User: The target is an HPt domain-containing protein from Penicillium, possibly just one domain of it, and the binder is an 80-residue minibinder.

Target sequence: MEKNELNIKLKGVLDMTVFSQLLEMDEEEDRKSSSTALYGFIERGQEKVDYMEIALSKRDFVSLIFKSESLQQCAAALGFRKFHESCENIERVGAMMSIHGEVAEAIEMFRLTLIKEEIGNLNDSLLSARTAINSFYKDSS

Starting binder: MSAEAAALKERIRLILRDYFGKIVNPEPGADPAENQRQLRELRRYRRLSLETDDEEELRELVREVERVLEEFAAAWEARN

Co-folded model of the target and the binder:
Amino acid sequence: MEKNELNIKLKGVLDMTVFSQLLEMDEEEDRKSSSTALYGFIERGQEKVDYMEIALSKRDFVSLIFKSESLQQCAAALGFRKFHESCENIERVGAMMSIHGEVAEAIEMFRLTLIKEEIGNLNDSLLSARTAINSFYKDSS
Amino acid sequence: MSAEAAALKERIRLILRDYFGKIVNPEPGADPAENQRQLRELRRYRRLSLETDDEEELRELVREVERVLEEFAAAWEARN
Repeated sequence: MEKNELNIKLKGVLDMTVFSQLLEMDEEEDRKSSSTALYGFIERGQEKVDYMEIALSKRDFVSLIFKSESLQQCAAALGFRKFHESCENIERVGAMMSIHGEVAEAIEMFRLTLIKEEIGNLNDSLLSARTAINSFYKDSS
Repeated sequence: MSAEAAALKERIRLILRDYFGKIVNPEPGADPAENQRQLRELRRYRRLSLETDDEEELRELVREVERVLEEFAAAWEARN
């Protein structure tokens, strides 16, 4: 993969300013620190998304929002913009599901659909991130 | 460079490595602006440790880095 194509794929997944800062913390000729941080996010992120799917199936919006906030913080620390945006959307809609009040069943079902779609976006983003990061660290040997 | 200076640099490197791991895996409720500030501070300390071979400057840098790590640990415990 040419360096230009790799940079385009990385920019689509990561904030390149944050990514550059992570790379600067690596030891000479050893990218273990940055790669461990990014792959760790992907692994823990997948676990959190899986937990969020379970929480949603149980209508446990408190747990859903808590996991989303945790994922959002890690995503922000590592520069994963799309994860951050999806987490914000889930938290916003999830908070509406936790508010007591008169809500038509059709509105409730629409909100559940929005949350399901955003969880799908998180899963898609995990795949895109893994693909781009794999390409970067394979070419950095 | 002296063996003492090399040992001090290695001590700083290990402390910064541990601290980096904590900054990039923050707990829920962490402030993103604070995490970015801490990452900038780590980069500064790393640069300073590489720019000097003077033992006294390195000893002072070790004390400063250890102090920052203690402040970070205290702040984390206060949130949890």

What does the site look like?

Expert: It is mostly helical. The target offers nonpolar Leu22, Met25, Ala37, Ala77 and Leu78, along with Gln21, Ser33, Arg44, Gln73 and Cys74. Glu24 and the loop residues Asp26 and Glu27 form an acidic edge. The binder faces this surface with two helices and the loop between them. All structures and binding outcomes here are computed, not measured.

User: Is the I23M variant an improvement over the starting binder?

Expert: No, it is predicted to be a step backward. Ile23, in the binder's first helix, only grazes the target's Ala77. With methionine there, the binder cannot be placed reliably, so contacts don't explain the loss. The starting design remains the current lead.

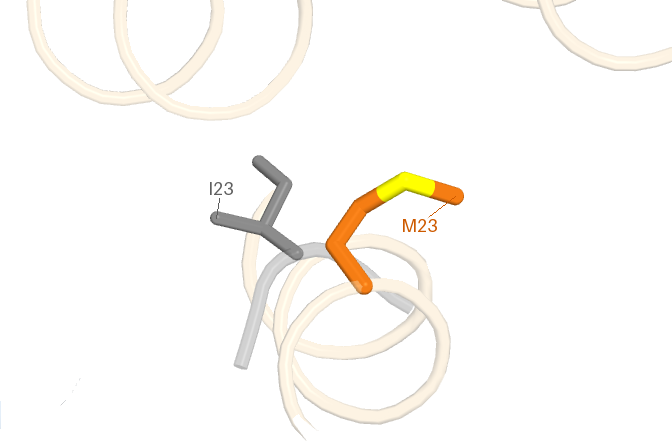
The I23M swap, with the old side chain gray and the new one orange; target residues, blue in these close-ups, are too distant to appear here. These views use one predicted model apiece and draw its polar contacts as dashes; the description keeps to bonds found in a majority of the models.

User: Does the L39F variant bind more tightly than the current lead?

Expert: Yes, it is predicted to bind much more tightly. Leu39, in the second helix, rests against the target's Gln21, while Phe39 also reaches Leu22 and Met25. The broad ring probably covers nonpolar surface that leucine leaves open. That seems to outweigh losses elsewhere, including the hydrogen bond from binder Asn25 to target Arg44. This variant becomes the current lead.

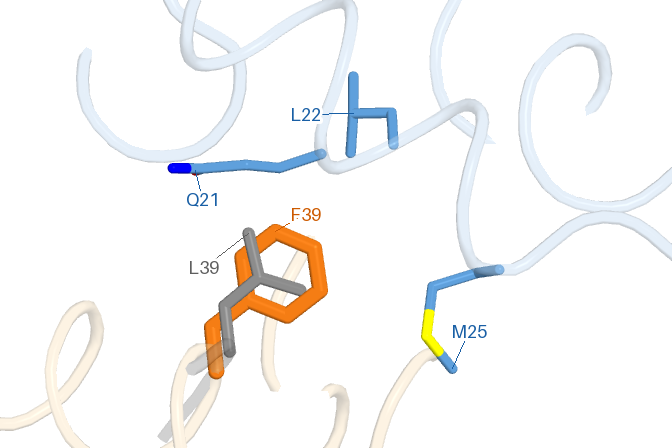
L39F beside the target's Gln21, Leu22 and Met25.

User: Can I order G29D without worrying about losing binding?

Expert: Yes, predicted binding holds steady. Gly29, in the binder's loop, makes a backbone hydrogen bond to the target's Gln73. Asp29 has no lasting contact, but neighbouring Pro28 settles against target Ser70, which may compensate. With no clear gain, the current lead keeps glycine.

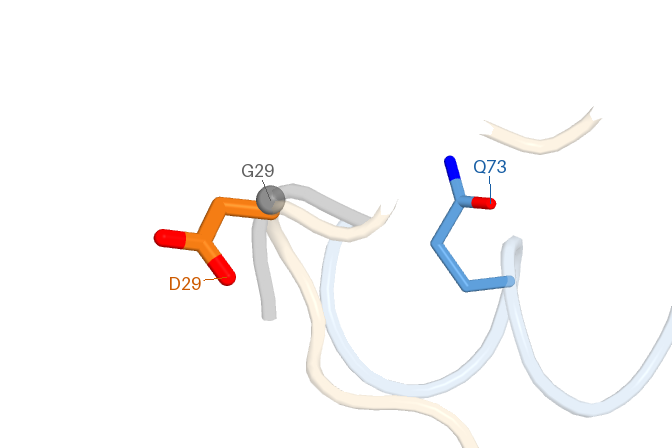
G29D near the target's Gln73.

User: How does E27D+R43S change affinity for the target?

Expert: It is predicted to lower it sharply. The binder's loop residue 27 only brushes target Gln73, whether glutamate or aspartate. Arg43, in the second helix, lies along target Gln21 and Glu24 and forms a salt bridge with Glu24. Ser43 still touches Gln21 but offers Glu24 only a hydrogen bond.

Elsewhere, binder Phe39 loses target Met25, and binder Glu10 comes near the like-charged target Glu27. The lost salt bridge is a plausible cause, though the swaps aren't tested separately. Neither is kept.

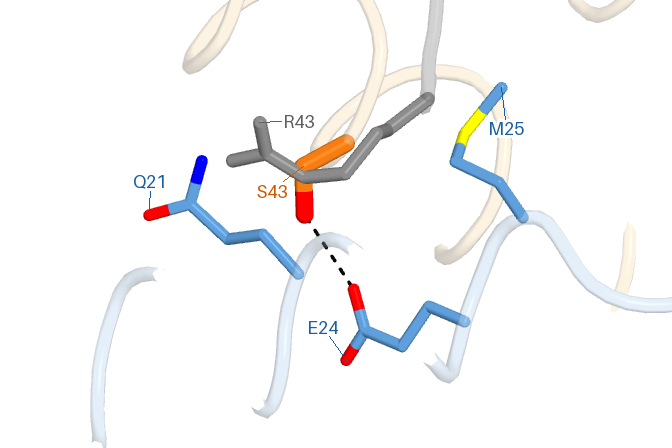
R43S with the target's Gln21, Glu24 and Met25.

User: Assuming the R46Y variant were built, would it beat the current lead?

Expert: Probably not; it is expected to fall far short. Arg46, in the second helix, leans on the target's Met25 and hydrogen-bonds to the backbone of Glu24 and Asp26. The tyrosine variant has no trustworthy modelled placement. A stiff, neutral ring may suit this acidic edge less than a flexible, positive chain. Arg46 stays.

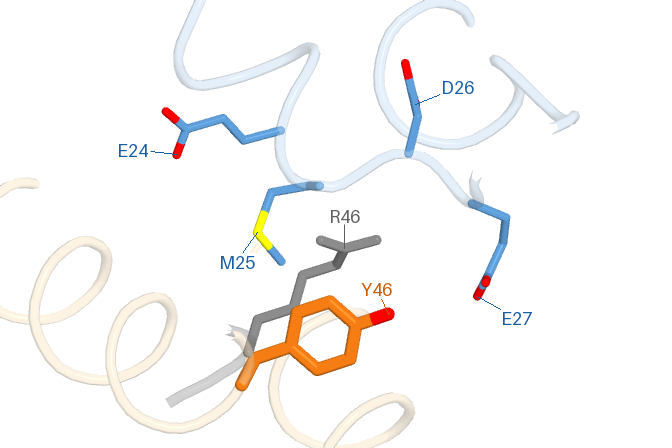
R46Y laid onto the earlier design's pose, with the target's Glu24, Met25, Asp26 and Glu27.

User: I'm worried P28F might wreck binding. Should I be?

Expert: Yes, binding is predicted to worsen greatly. The binder's Pro28 only skims target Gln73, and the phenylalanine variant has no dependable bound arrangement. That faint contact doesn't explain the drop, although proline restricts the backbone and may help shape the loop. The swap is dropped.

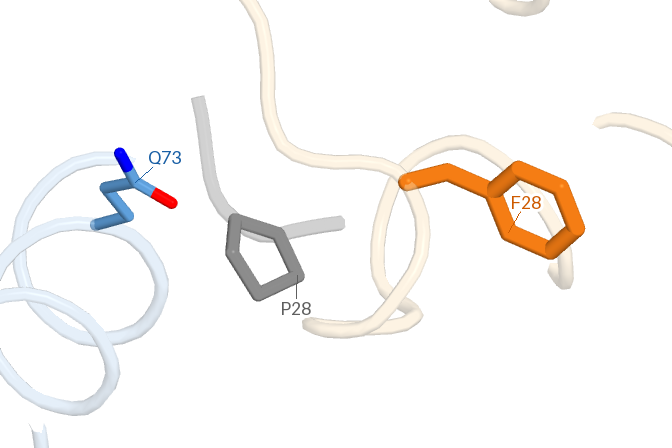
P28F laid onto the earlier design's pose, near the target's Gln73.

User: Is F39M an improvement over the current lead?

Expert: No, it is a large predicted step backward. Phe39 sits snugly against the target's Gln21, Leu22 and Met25, whereas Met39 only grazes Gln21 and Leu22. Methionine is nonpolar too, but its slender chain apparently cannot replace the ring's flat face. Phe39 stays.

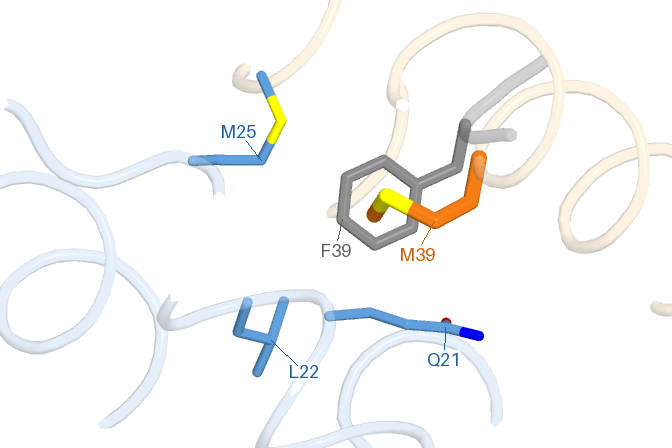
F39M beside the target's Gln21, Leu22 and Met25.

User: Does the R46K variant bind more tightly than the current lead?

Expert: Yes, it is predicted to bind more tightly. Lysine gives up arginine's hydrogen bonds to the backbone of target Glu24 and Asp26. It keeps the Met25 contact, rests against Glu24 and forms a salt bridge with target Glu27. Both side chains are positive, so the gain probably comes from where lysine puts its charge. The current lead is now L39F+R46K.

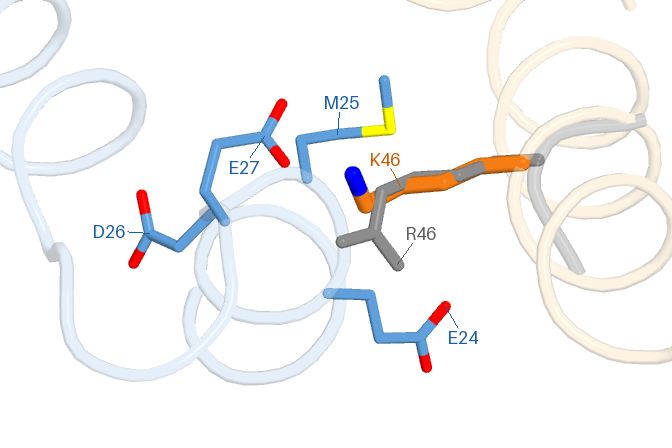
R46K with the target's Glu24, Met25, Asp26 and Glu27.

User: Can I order N35F without worrying about losing binding?

Expert: No, predicted binding drops steeply. Asn35, in the second helix, has only a faint contact with target Ala77, and Phe35 presses against it properly. However, binder Pro26 loses target Gln73 and Ala77, and Lys46 loses its salt bridge. The ring may be crowding the loop out of place, at a cost that new contacts, including a restored Asn25 hydrogen bond to target Arg44, don't repay. Asn35 stays.

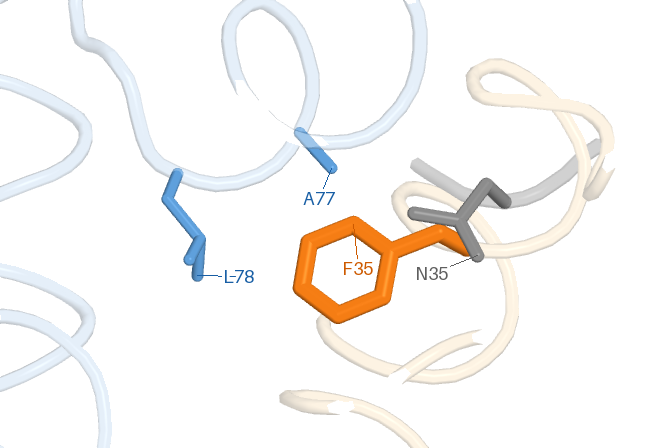
N35F near the target's Ala77 and Leu78.

User: How does L16F+R43H change affinity?

Expert: It lowers predicted affinity a great deal. Leu16, in the first helix, just reaches target Met25. Arg43 lies across target Gln21, Glu24 and Met25, pairing its charge with Glu24. The variant cannot be positioned with confidence. Histidine is shorter and mostly neutral, so it would probably forfeit that pairing, but the bulkier Phe16 could also be responsible. Neither is carried forward.

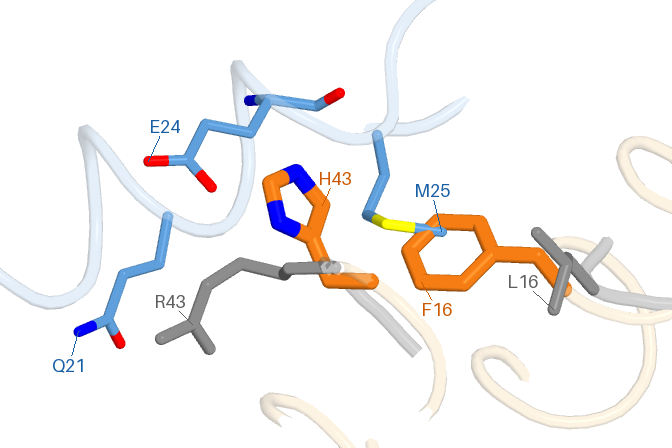
R43H and L16F laid onto the earlier design's pose, with the target's Gln21, Glu24 and Met25.

User: If A30V+L50R were built, would it beat the current lead?

Expert: Most likely yes, according to the prediction. The binder's loop residue 30 brushes target Gln73 as either alanine or valine. Leu50, in the second helix, has no stable target contact, while Arg50 comes just within reach of Glu24 and Asp26. Extra positive charge near these acids could help, but the contacts are faint and neither swap can be credited alone. Both join the current lead.

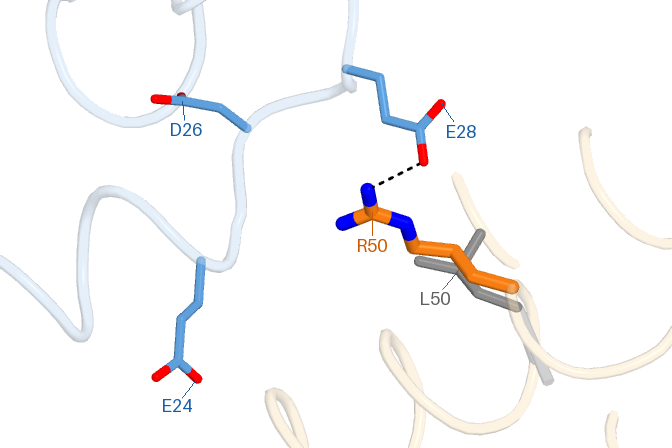
L50R near the target's Glu24, Asp26 and Glu28.

User: I'm worried F39M might wreck binding in this new background. Should I be?

Expert: Yes, binding is again predicted to be far worse. This time Met39 holds on to the target's Gln21 and Met25 but misses Leu22, and binder Arg43 no longer lies snugly along target Glu24. The repeated result suggests that the ring's fit matters in both backgrounds. Phe39 is retained.

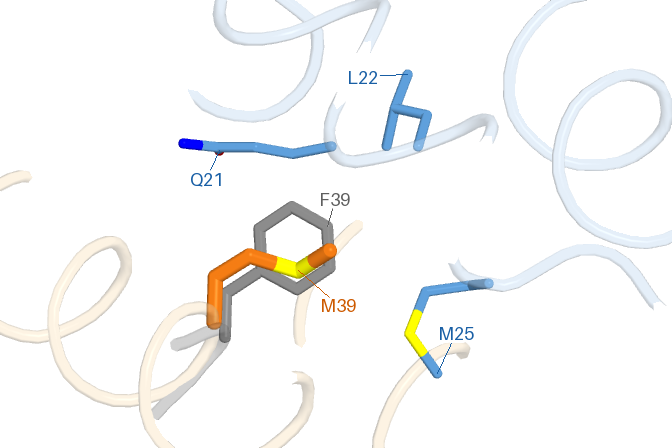
F39M with the target's Gln21, Leu22 and Met25.

User: Is G29R+F39V an improvement over the current lead?

Expert: No, it is predicted to be a major step backward. The swaps replace the loop glycine that hydrogen-bonds to target Gln73 and the ring covering Gln21, Leu22 and Met25. No reliable complex emerges. Valine is probably too short to span that patch, but Arg29 may contribute, since tolerating aspartate there doesn't guarantee tolerating arginine. Both are dropped.

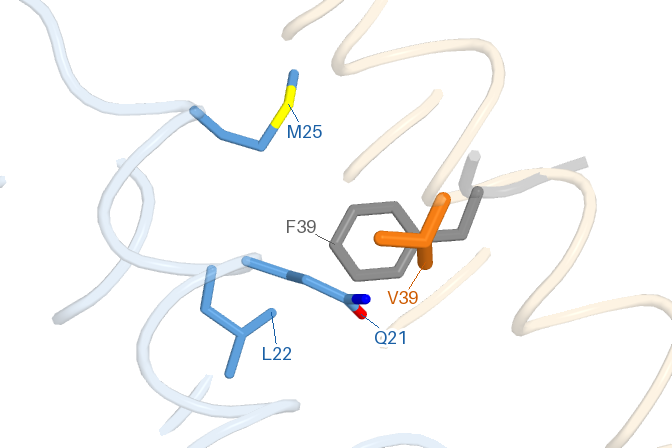
F39V beside the target's Gln21, Leu22 and Met25.

User: Does the K46Y variant bind more tightly than the current lead?

Expert: No, predicted binding is much weaker. In the current lead, Lys46 rests on target Met25, hydrogen-bonds to its backbone and pairs with Glu27. Tyr46 touches Gln21, Glu24 and Met25 and hydrogen-bonds to Glu24, but has no charge to offer.

The binder also shifts. Its Arg13 picks up the Glu27 salt bridge, while its Phe20 loses target Ser33 and Ala37. Tyrosine seems to make its contacts at the expense of the wider fit, so Lys46 stays.

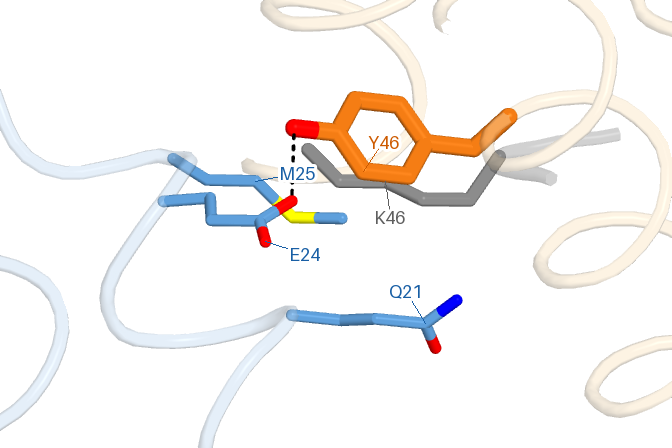
K46Y with the old binder laid onto the new pose, beside the target's Gln21, Glu24 and Met25.

User: Can I order V24T+F39I without worrying about losing binding?

Expert: No, binding is expected to fall heavily. Val24, in the first helix, nestles against the target's Ala37 and Leu78, while Phe39 covers the patch around Leu22. The variant's placement is too uncertain to read contacts from. Threonine would bring a hydroxyl to a nonpolar spot, and isoleucine lacks the ring's breadth, so either could hurt. The current lead is unchanged.

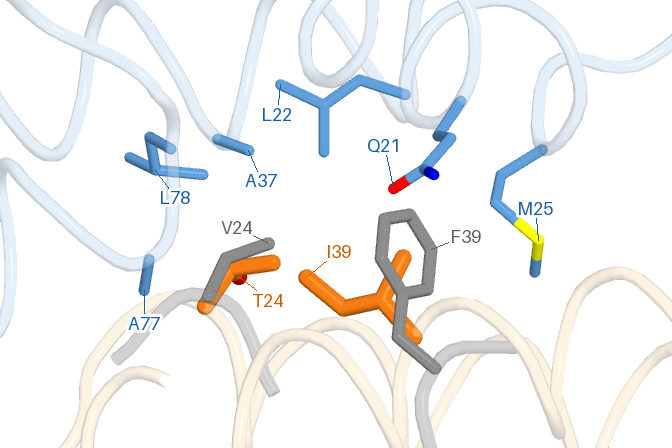
V24T and F39I with the target's Gln21, Leu22, Met25, Ala37, Ala77 and Leu78.

User: How does K46R change affinity?

Expert: It probably lowers it, by the prediction. Arg46 touches target Glu24 and Met25 and regains its hydrogen bonds to the backbone of Glu24 and Asp26, but lacks lysine's salt bridge to Glu27. Binder Arg50 takes up that pairing, apparently without making up the difference. This agrees with the earlier comparison, and Lys46 is kept.

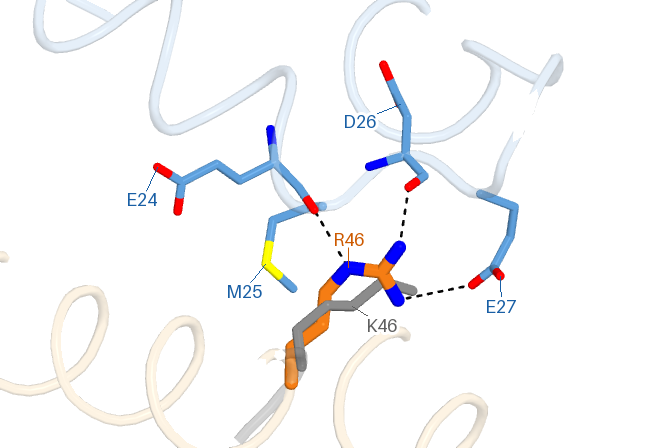
K46R with the target's Glu24, Met25, Asp26 and Glu27.

User: Which design comes out best overall?

Expert: The one carrying A30V+L39F+R46K+L50R. It is predicted to bind far better than the starting design, with a confidently modelled interface.

Final binder: MSAEAAALKERIRLILRDYFGKIVNPEPGVDPAENQRQFRELRRYKRLSRETDDEEELRELVREVERVLEEFAAAWEARN

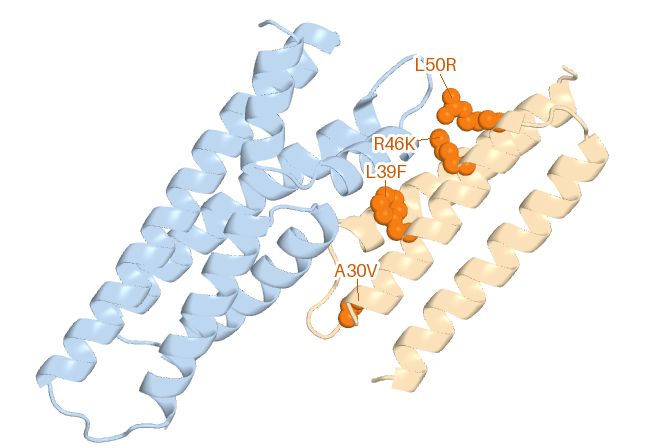
The whole final complex, with the target pale blue, the binder pale orange and side chains that differ from the start as orange spheres.

User: So what does this target want from a binder?

Expert: The predictions favor nonpolar cover around the target's Leu22 and Met25, with positive charge along its acidic edge. The clearest preferences are phenylalanine at binder position 39, ahead of leucine or methionine, and lysine at 46, reaching target Glu27, ahead of arginine and far ahead of tyrosine. Arg43 pairs with target Glu24 and looks worth keeping, though it is only replaced alongside other swaps. Val30 and Arg50 are favored as a pair.

The binder's nonpolar Phe20 and Leu42 also cover target Met25, its Val24 meets Ala37 and Leu78, and its Pro26 sits against Gln73, Cys74 and Ala77. Their value is inferred mainly from contacts.

The predictions argue against methionine at binder position 23, phenylalanine at 28 or 35, and giving up the ring at 39 or the charge at 46. A new contact seems worthwhile only when the rest of the interface stays well seated.